Designing an antibody Fv against an Oscillatoriales thioredoxin

The binder covers a mostly nonpolar surface of this thioredoxin, where a tryptophan-bearing loop runs into a helix at the redox-active cysteines. The structures and binding effects described here may be plausible, but all are computed and none has been measured.

Target: MTANPIDLTTESFKSEVIESTDPVLVDFFAPWCGPCRVMNPLVATIAQDYAGVLKVAKLNVDDAPAIASQYKITAIPSLLVFRNGEVIEHLPGLISQAKLKERLQSLGLAPTALV

Starting Fv: VH: EVKLHQSGAELVNPGASVKISCKAPGYTLTDHFIEWVKQRPGHGLEWIGEIFLGIEVTNYNEKFKDKATFTADTSSNTAYMQLSSLTSDDSAVYYCAKERYDYWGQGTTVTVSS VL: DIELTQSPSSMYASLGERVTITCKASQDVSGYINWFQQKPGKSPKTLIYHGDQLADGVPSRFSGSGSGQDYSLIISSLEFEDMGIYYCLQLEELPYTFGGGTKLELK

Computed backbone of the complex, before any changes:
């Protein structure tokens, strides 16, 4: 089982995010974005720590502008949490690992490897 | 017009060190990488590396890892590059640029005499 | 490291002529190519970012195109002020790398 973030396309967004039976954390980013590049290790760590309970995915807004527009992404990075095809959390901007884990806990999500 | 402002030209002896500054008056740099670039006549442009000012995350071109050191002063919105153990090969114009390279500094000429 | 090869290394062109400068990457860079102009004694000035996005204040006679490994900078009608050296830069992966430059001189 891979614990790496899933690379989304416009074509895979529906099946991987909207139709997912697990909650999905989506990182809206672009390669040119400095704060996004700083956040990459955090997103990778979350994918590993929450494997099996949270799907972690990344969407390059340059490759999928229609999806970014649909979810009103006006700044990057932005983390969105989806459950049952609906956005249940929107975290704009650079965020610490501790703060992100705190927000996930408030949504009822806990790391799999620590318990 | 937003410009990055670099410190002035340096004339130095071999083996010395220099520290070049880069700042943008009226523009916040703490949420961006600042890029450092070397230009020598006949050698084109070389990426030295970058620093993210807010939390001082650095990435160095392996070629310059033992030559350049990046630091920042977030209170003054300033990035620094120190070049150590200078030789004639380090004589060049050094530029800073904002990430995506949409703004460039005016350049700092370093001349290593011997 | 991604190697960028610019062509030509130098050229002469007449005022009003259409000029095309190419940049070939050693691997796919997904459009993460910037183009910039440098005049003697001056810092670089970015013309195009992300393959085809014109930078603020740059005349519309400049354009960029390409995909994958092959990119071009186009000057639709050369003006005297366009003389200088043109560089491409890839921003797809570290270390960032520059093309060797194309010197554009008036015929």
């Amino acid at each position: 089982m891979t614990a790496n973030p899933i690379d989304l396309t416009t074509e895979s967004f529906k099946s991987e995010v909207i139709e997912s039976t697990d909650p999905v954390l989506v990182d809206f980013f672009a390669p040119w974005c400095g704060p996004c590049r700083v956040m990459n290790p955090l997103v990778a760590t979350i994918a590993q720590d929450y494997a099996g309970v949270l799907k972690v995915a990344k969407l390059n807004v340059d490759d999928a502008p229609a999806i970014a527009s649909q979810y009103k992404i006006t700044a990057i990075p932005s983390l969105l949490v989806f459950r049952n095809g609906e956005v249940i959390e929107h975290l704009p901007g650079l965020i610490s690992q501790a703060k992100l884990k705190e927000r996930l806990q408030s949504l009822g999500l806990a790391p799999t490897a620590l318990v | 017009e937003v410009k990055l402002h670099q410190s002035g030209a340096e004339l130095v002896n071999p083996g010395a060190s220099v520290k070049i500054s880069c700042k943008a008056p009226g523009y916040t740099l703490t949420d961006h990488f600042i890029e450092w670039v070397k230009q020598r006549p006949g050698h084109g442009l070389e990426w030295i590396g970058e620093i993210f000012l807010g939390i001082e995350v650095t990435n160095y071109n392996e070629k310059f890892k033992d030559k350049a050191t990046f630091t920042a002063d977030t209170s003054s919105n300033t990035a620094y590059m120190q070049l150590s153990s200078l030789t004639s090969d380090d004589s060049a114009v050094y530029y800073c640029a904002k990430e995506r390279y949409d703004y460039w500094g005016q350049g700092t000429t370093v001349t290593v005499s011997s | 490291d991604i190697e960028l090869t610019q062509s030509p290394s130098s050229m002469y062109a007449s005022l009003g002529e259409r000029v095309t400068i190419t940049c070939k990457a050693s691997q796919d860079v997904s459009g993460y190519i910037n183009w910039f102009q440098q005049k003697p004694g001056k810092s670089p000035k970015t013309l195009i970012y992300h393959g085809d996005q014109l930078a603020d204040g740059v005349p519309s006679r400049f354009s960029g195109s390409g995909s994958g490994q092959d990119y071009s900078l186009i000057i639709s009608s050369l003006e005297f002020e366009d003389m200088g050296i043109y560089y491409c830069l890839q921003l797809e992966e570290l270390p960032y790398t520059f093309g060797g430059g194309t010197k554009l001189e008036l015929k």

Numbering is sequential along each chain. H: and L: mark the binder's heavy and light chains, and unprefixed residues are the target's.

At the start, H:Phe33 lies against helix residues Gly34, Arg37 and Val38, and H:Phe52 against Gly34, Pro35, Val38 and nearby Leu94. Arg37 forms a salt bridge with H:Glu50 and a hydrogen bond with L:Tyr96. H:Glu99 hydrogen-bonds to the Gly34 backbone, and H:Arg100 rests on Trp32. L:Tyr32 touches Pro31 and hydrogen-bonds to Asn60 and Asp62, while L:His50 also meets Asp62. Each step is compared with the reference, the best design so far.

1. What does H:Phe52Trp/H:Ile55Thr/L:Tyr96Phe do? The modelled interaction gets weaker, and the reference stays. The variant cannot be placed reliably, so its contacts are unknown. Tryptophan may crowd the helix where H:Phe52 fits, and phenylalanine at L:96 lacks a hydroxyl for Arg37.

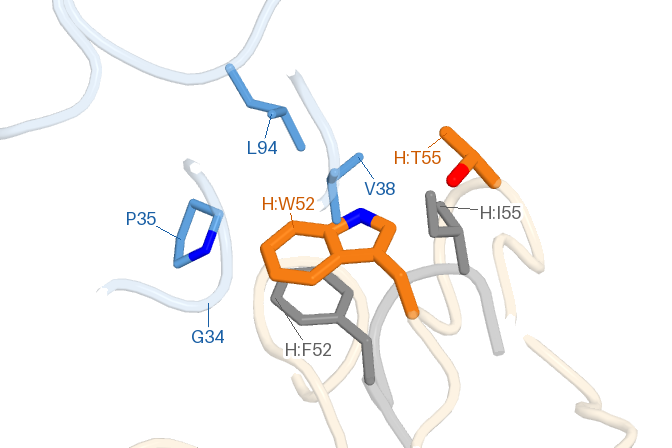
H:Phe52Trp/H:Ile55Thr near Gly34, Pro35, Val38 and Leu94, with old side chains gray, new ones orange and target residues blue. These views use one predicted model apiece and draw its polar contacts as dashes; a bond that most other predictions lack is treated as absent in the text.

2. How does H:Arg100Gly/L:Tyr32Met fare? It ranks lower and is dropped, with no dependable pose. Glycine leaves CDR-H3 without a side chain there to cover Trp32, and methionine cannot replace tyrosine's hydrogen bonds. The two effects cannot be separated.

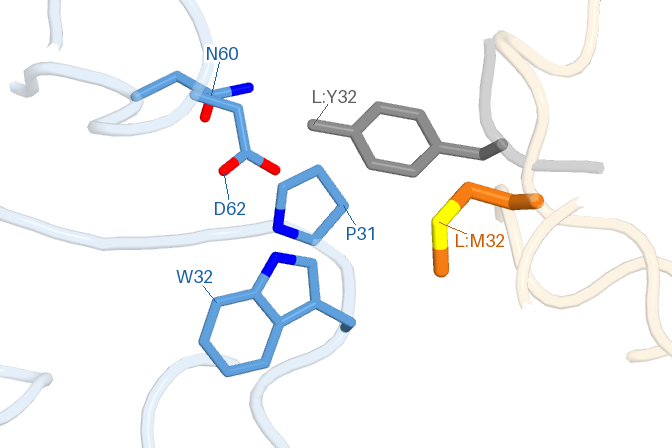
L:Tyr32Met beside Pro31, Trp32, Asn60 and Asp62.

3. What comes of H:Asp31Trp/L:Ser30Lys/L:Tyr96Trp? A predicted gain makes this the reference. In CDR-H1, an aspartate that grazed Pro35 becomes a tryptophan lying against Leu94. In CDR-L3, L:Trp96 trades a hydrogen bond for packing against Arg37, a natural partner for a broad aromatic ring. L:30 makes no lasting contact either way. The tryptophans plausibly help together by burying more surface.

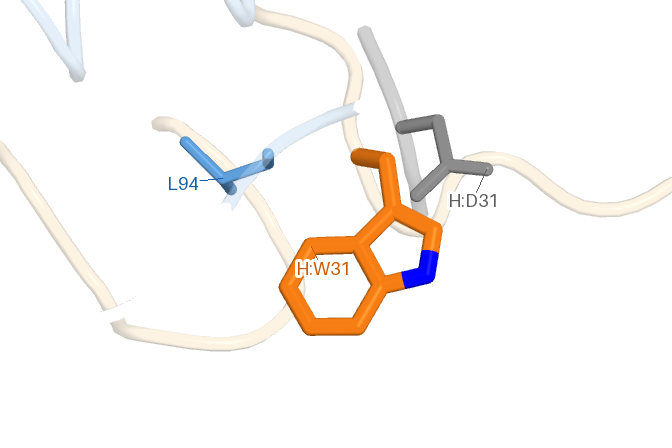
H:Asp31Trp next to Leu94.

4. What happens with H:Trp31Met/L:Trp96Tyr? Binding is predicted to diminish, so both tryptophans stay. H:Met31 meets Pro35 instead of Leu94, L:Tyr96 only brushes Arg37, and H:Phe52 also loses Leu94. This supports the value of the large rings as a pair.

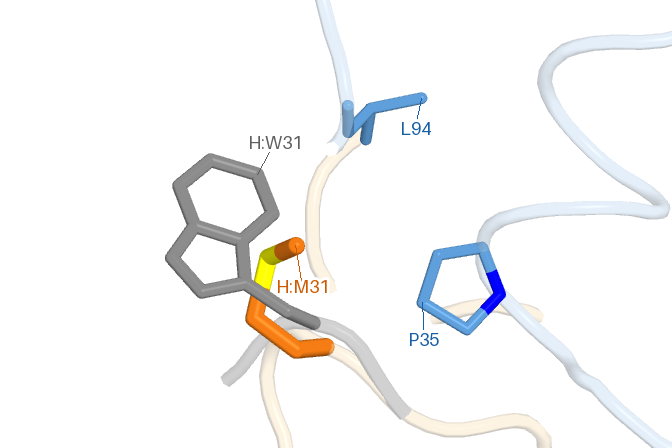
H:Trp31Met with Pro35 and Leu94.

5. Where does H:Gly54Leu/H:Ile55Leu/L:Tyr32Met land? It ranks far lower and is discarded, its placement uncertain. In the reference, H:Ile55 touches Val38, and L:Tyr32 meets Pro31, Trp32, Asn60 and Asp62. H:Gly54 has no steady contact, but glycine may permit a turn in CDR-H2 that leucine resists.

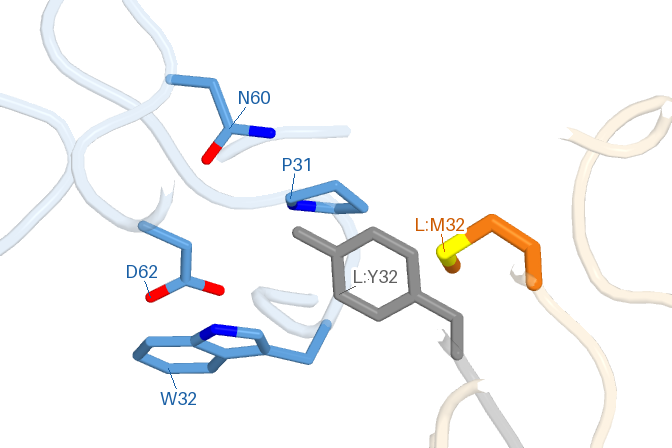
L:Tyr32Met among Pro31, Trp32, Asn60 and Asp62.

6. What is the effect of H:Phe52Trp/H:Glu99Ser/L:Tyr32Trp? The predicted loss is large, and the reference stands. No clear pose emerges. Two contacting rings grow, while serine is probably too short for H:Glu99's bond to Gly34. H:Phe52Trp has now appeared in two losses, though never alone.

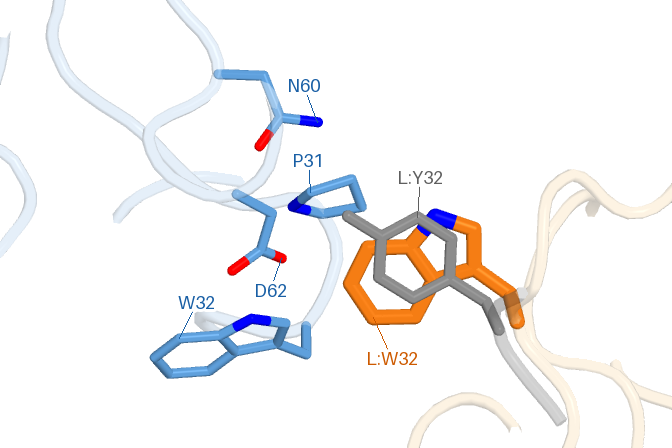
L:Tyr32Trp laid onto the reference pose, with Pro31, Trp32, Asn60 and Asp62.

7. How does H:Trp31Met/H:Arg100Gly/L:Tyr32Met compare? By the model, it is much less likely to bind, and it is set aside. Its position is unresolved, but shrinking the side chains that cover Leu94, Trp32 and Pro31 could loosen both ends of the interface at once.

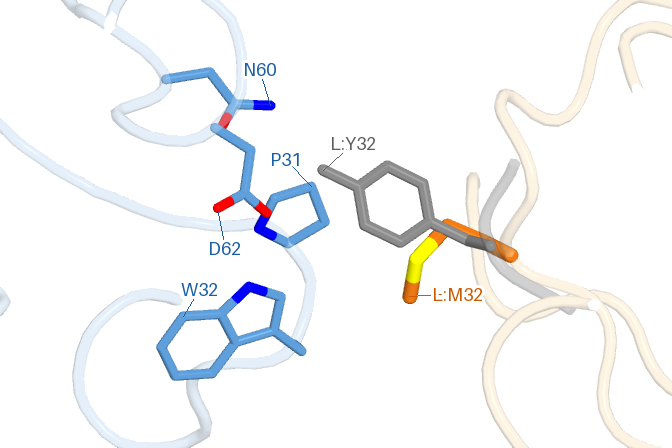
L:Tyr32Met near Pro31, Trp32, Asn60 and Asp62.

8. What follows from H:Ile55Leu/L:Gly31Lys? The modelled interaction gets stronger, and both mutations are kept. Where H:Ile55 pressed on Val38, leucine lightly touches Val38 and Leu94. Position L:31 stays without steady contact, so the contacts do little to explain the gain. H:Ile55Leu seems an unlikely cause of the loss in step 5.

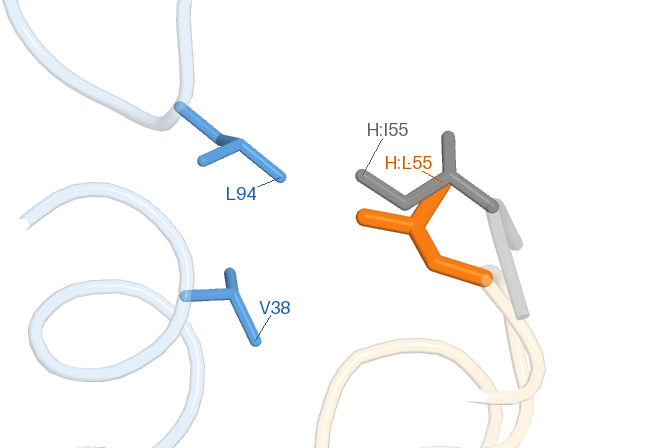
H:Ile55Leu beside Val38 and Leu94.

9. What does H:Gly54Leu/H:Arg100Phe/L:Ile33Leu bring? It brings a large predicted loss and is not kept. Only H:Arg100 had a steady contact, with Trp32, and no trustworthy pose shows what replaces it. H:Gly54Leu recurs from step 5, making disturbed loop shape a possible explanation.

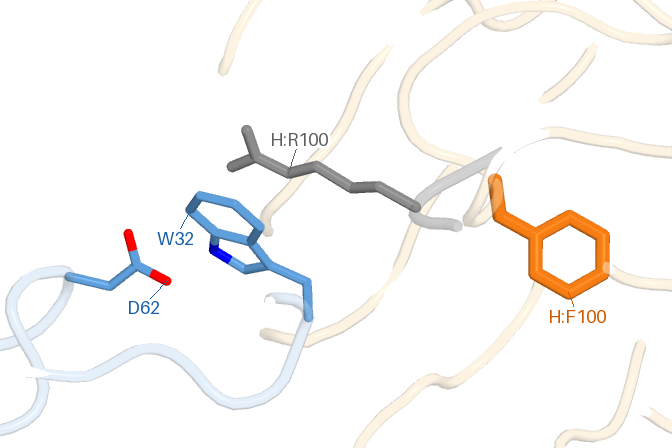
H:Arg100Phe laid onto the reference pose, with Trp32 and Asp62.

10. How does H:Leu55Phe/H:Val57Thr/L:Trp96Arg turn out? The modelled interaction gets much weaker, leaving the reference in place. The pose is uncertain, but an arginine replacing the ring against Arg37 could bring like charges together. The bulkier H:Phe55 near Val38 and Leu94 may also contribute.

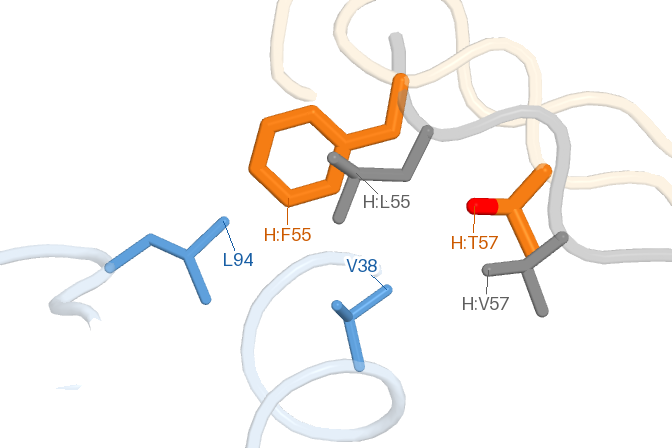
H:Leu55Phe/H:Val57Thr near Val38 and Leu94.

11. What results from H:Glu35Asp/H:Val57Ile/H:Arg100Met? It ranks lower and is dropped. H:Ile57 gains Val38, and H:Met100 still covers Trp32. However, the shorter H:Asp35 loses glutamate's faint contact with Arg37, and L:Tyr32 stops packing against Asp62. The added nonpolar contact apparently does not compensate.

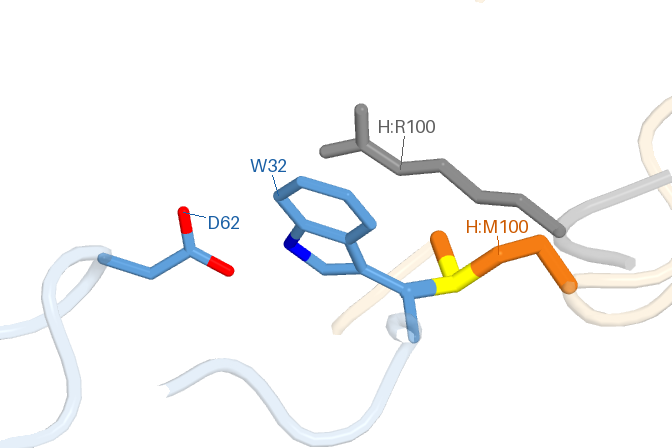
H:Arg100Met with Trp32 and Asp62.

12. What about H:Val57Asn/H:Arg100Met/L:Trp96Phe? Predicted binding falls steeply, and the reference holds. This variant has no reliable placement. Since H:Met100 could reach Trp32 in step 11, suspicion falls more on the smaller ring beside Arg37 or the polar residue at H:57.

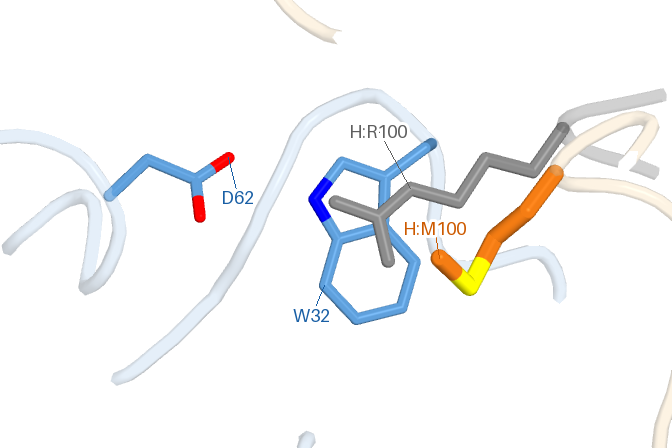
H:Arg100Met near Trp32 and Asp62.

13. What changes with H:Arg100Phe/L:Tyr32Met/L:Gln53Lys? Binding is predicted to improve, and this becomes the reference. H:Phe100 spans Trp32, Cys33 and Gly34, where arginine met only Trp32, and L:His50 shifts from Asp62 to Trp32. L:Met32 keeps Pro31 but gives up Asn60 and Asp62, while L:53 remains without steady contact. H:Phe52 loses Gly34, and H:Glu99 loses its hydrogen bond there. Packing around Trp32 seems to outweigh these losses. Both H:Phe100 and L:Met32 appeared in earlier losing designs, so their value probably depends on the accompanying mutations.

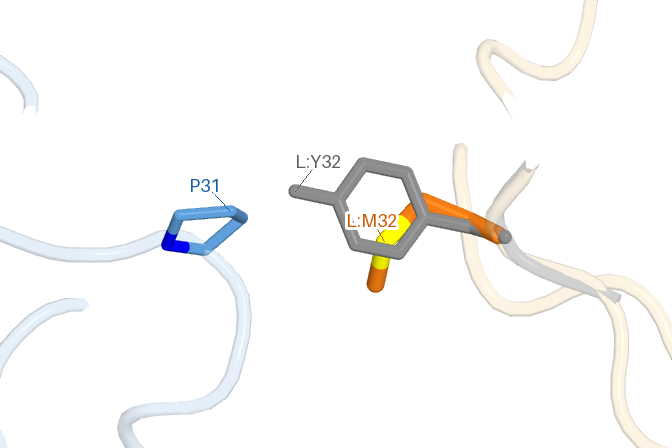
L:Tyr32Met beside Pro31, with the old binder laid onto the new pose.

14. What does H:Glu50Gln/H:Glu99Ser produce? The design is far less likely to bind, by the model, and is discarded without a clear pose. H:Glu99 was only skimming Gly34, whereas H:Glu50 held the salt bridge to Arg37. Neutralizing that partner is the likelier cause, though it is not tested alone.

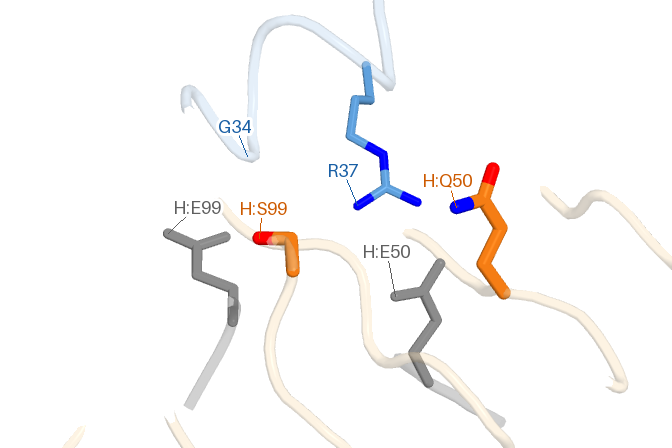
H:Glu50Gln/H:Glu99Ser with Gly34 and Arg37.

15. How does H:Trp31His/H:Phe33Asp/H:Asn59Glu perform? It ranks far lower, cannot be placed with confidence and is dropped. Acids near Arg37 might seem attractive, but H:Phe33 also covers Gly34 and Val38, where burying a charge would be costly. Histidine likewise offers Leu94 less nonpolar surface than tryptophan.

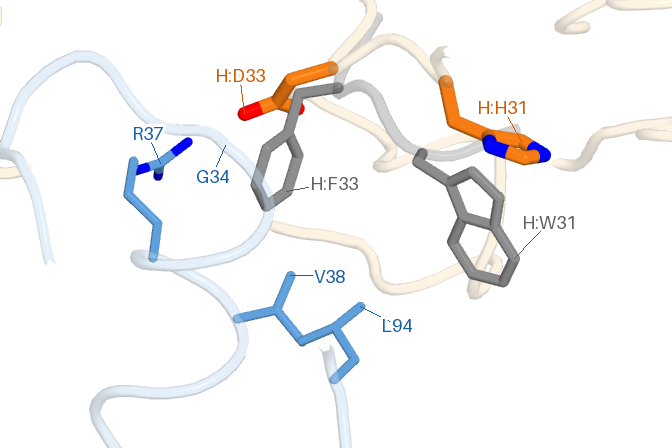
H:Trp31His/H:Phe33Asp laid onto the reference pose, with Gly34, Arg37, Val38 and Leu94.

16. What is the result of H:Leu55Gly/H:Glu99Asp/L:His50Phe? A large predicted loss leaves the reference unchanged. The mutations remove a side chain near Val38 and Leu94, shorten one near Gly34, and replace a polar ring against Trp32 with a nonpolar one. Lacking a firm pose, the model cannot say which matters.

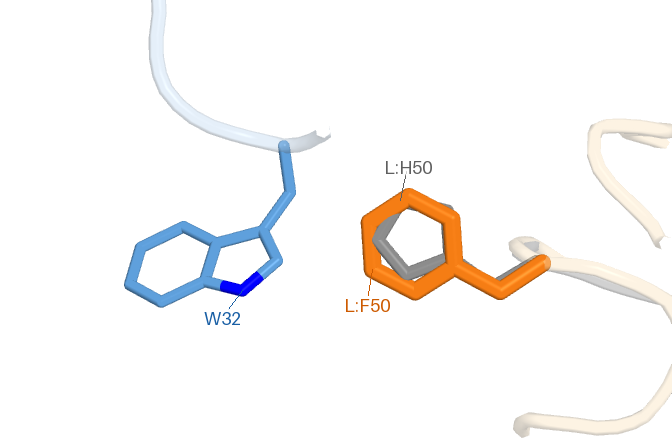
L:His50Phe laid onto the reference pose, beside Trp32.

17. What comes from H:Ile34Val/L:Asn34Val? It is predicted to boost binding and becomes the reference. L:Asn34 had no steady contact, but valine there sits against Trp32, and framework residue L:Tyr49 joins it. Position H:34 stays off the interface. A more complete nonpolar wall around the target's tryptophan is a plausible reason.

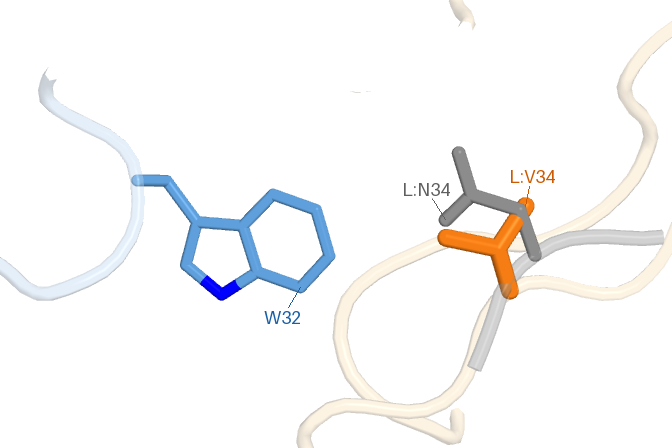
L:Asn34Val next to Trp32.

The best design carries the mutations of steps 3, 8, 13 and 17. It ranks far above the start, with a predicted interface of moderate confidence.

Final Fv: VH: EVKLHQSGAELVNPGASVKISCKAPGYTLTWHFVEWVKQRPGHGLEWIGEIFLGLEVTNYNEKFKDKATFTADTSSNTAYMQLSSLTSDDSAVYYCAKEFYDYWGQGTTVTVSS VL: DIELTQSPSSMYASLGERVTITCKASQDVKKMIVWFQQKPGKSPKTLIYHGDKLADGVPSRFSGSGSGQDYSLIISSLEFEDMGIYYCLQLEELPWTFGGGTKLELK

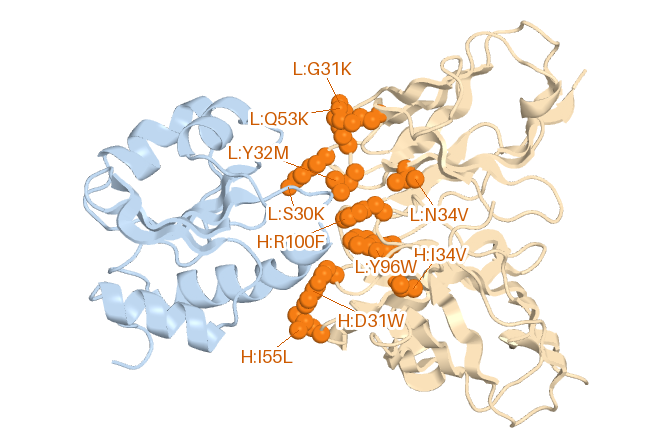
The whole final complex, with the target pale blue, the binder pale orange and side chains that differ from the start as orange spheres.

What does this target want from a binder? The predictions favor enclosing Trp32 in aromatic and nonpolar side chains: H:Phe100, L:Met32, L:Val34, L:Tyr49 and L:Leu91, with L:His50 both packing and hydrogen-bonding. They favor an acid and a broad ring at Arg37, supplied by H:Glu50 and L:Trp96. The helix and Leu94 suit aromatic cover from H:Phe33, H:Phe52 and H:Trp31. Hydrogen bonds to Asn60 and Asp62 appear dispensable when Trp32 is well covered.

The predictions argue against neutralizing H:Glu50, putting a positive charge or smaller ring at L:96, burying an acid at H:33, enlarging H:Phe52, putting leucine at H:54 or reducing H:100 to glycine. Because every step combines mutations, each of these preferences remains an inference.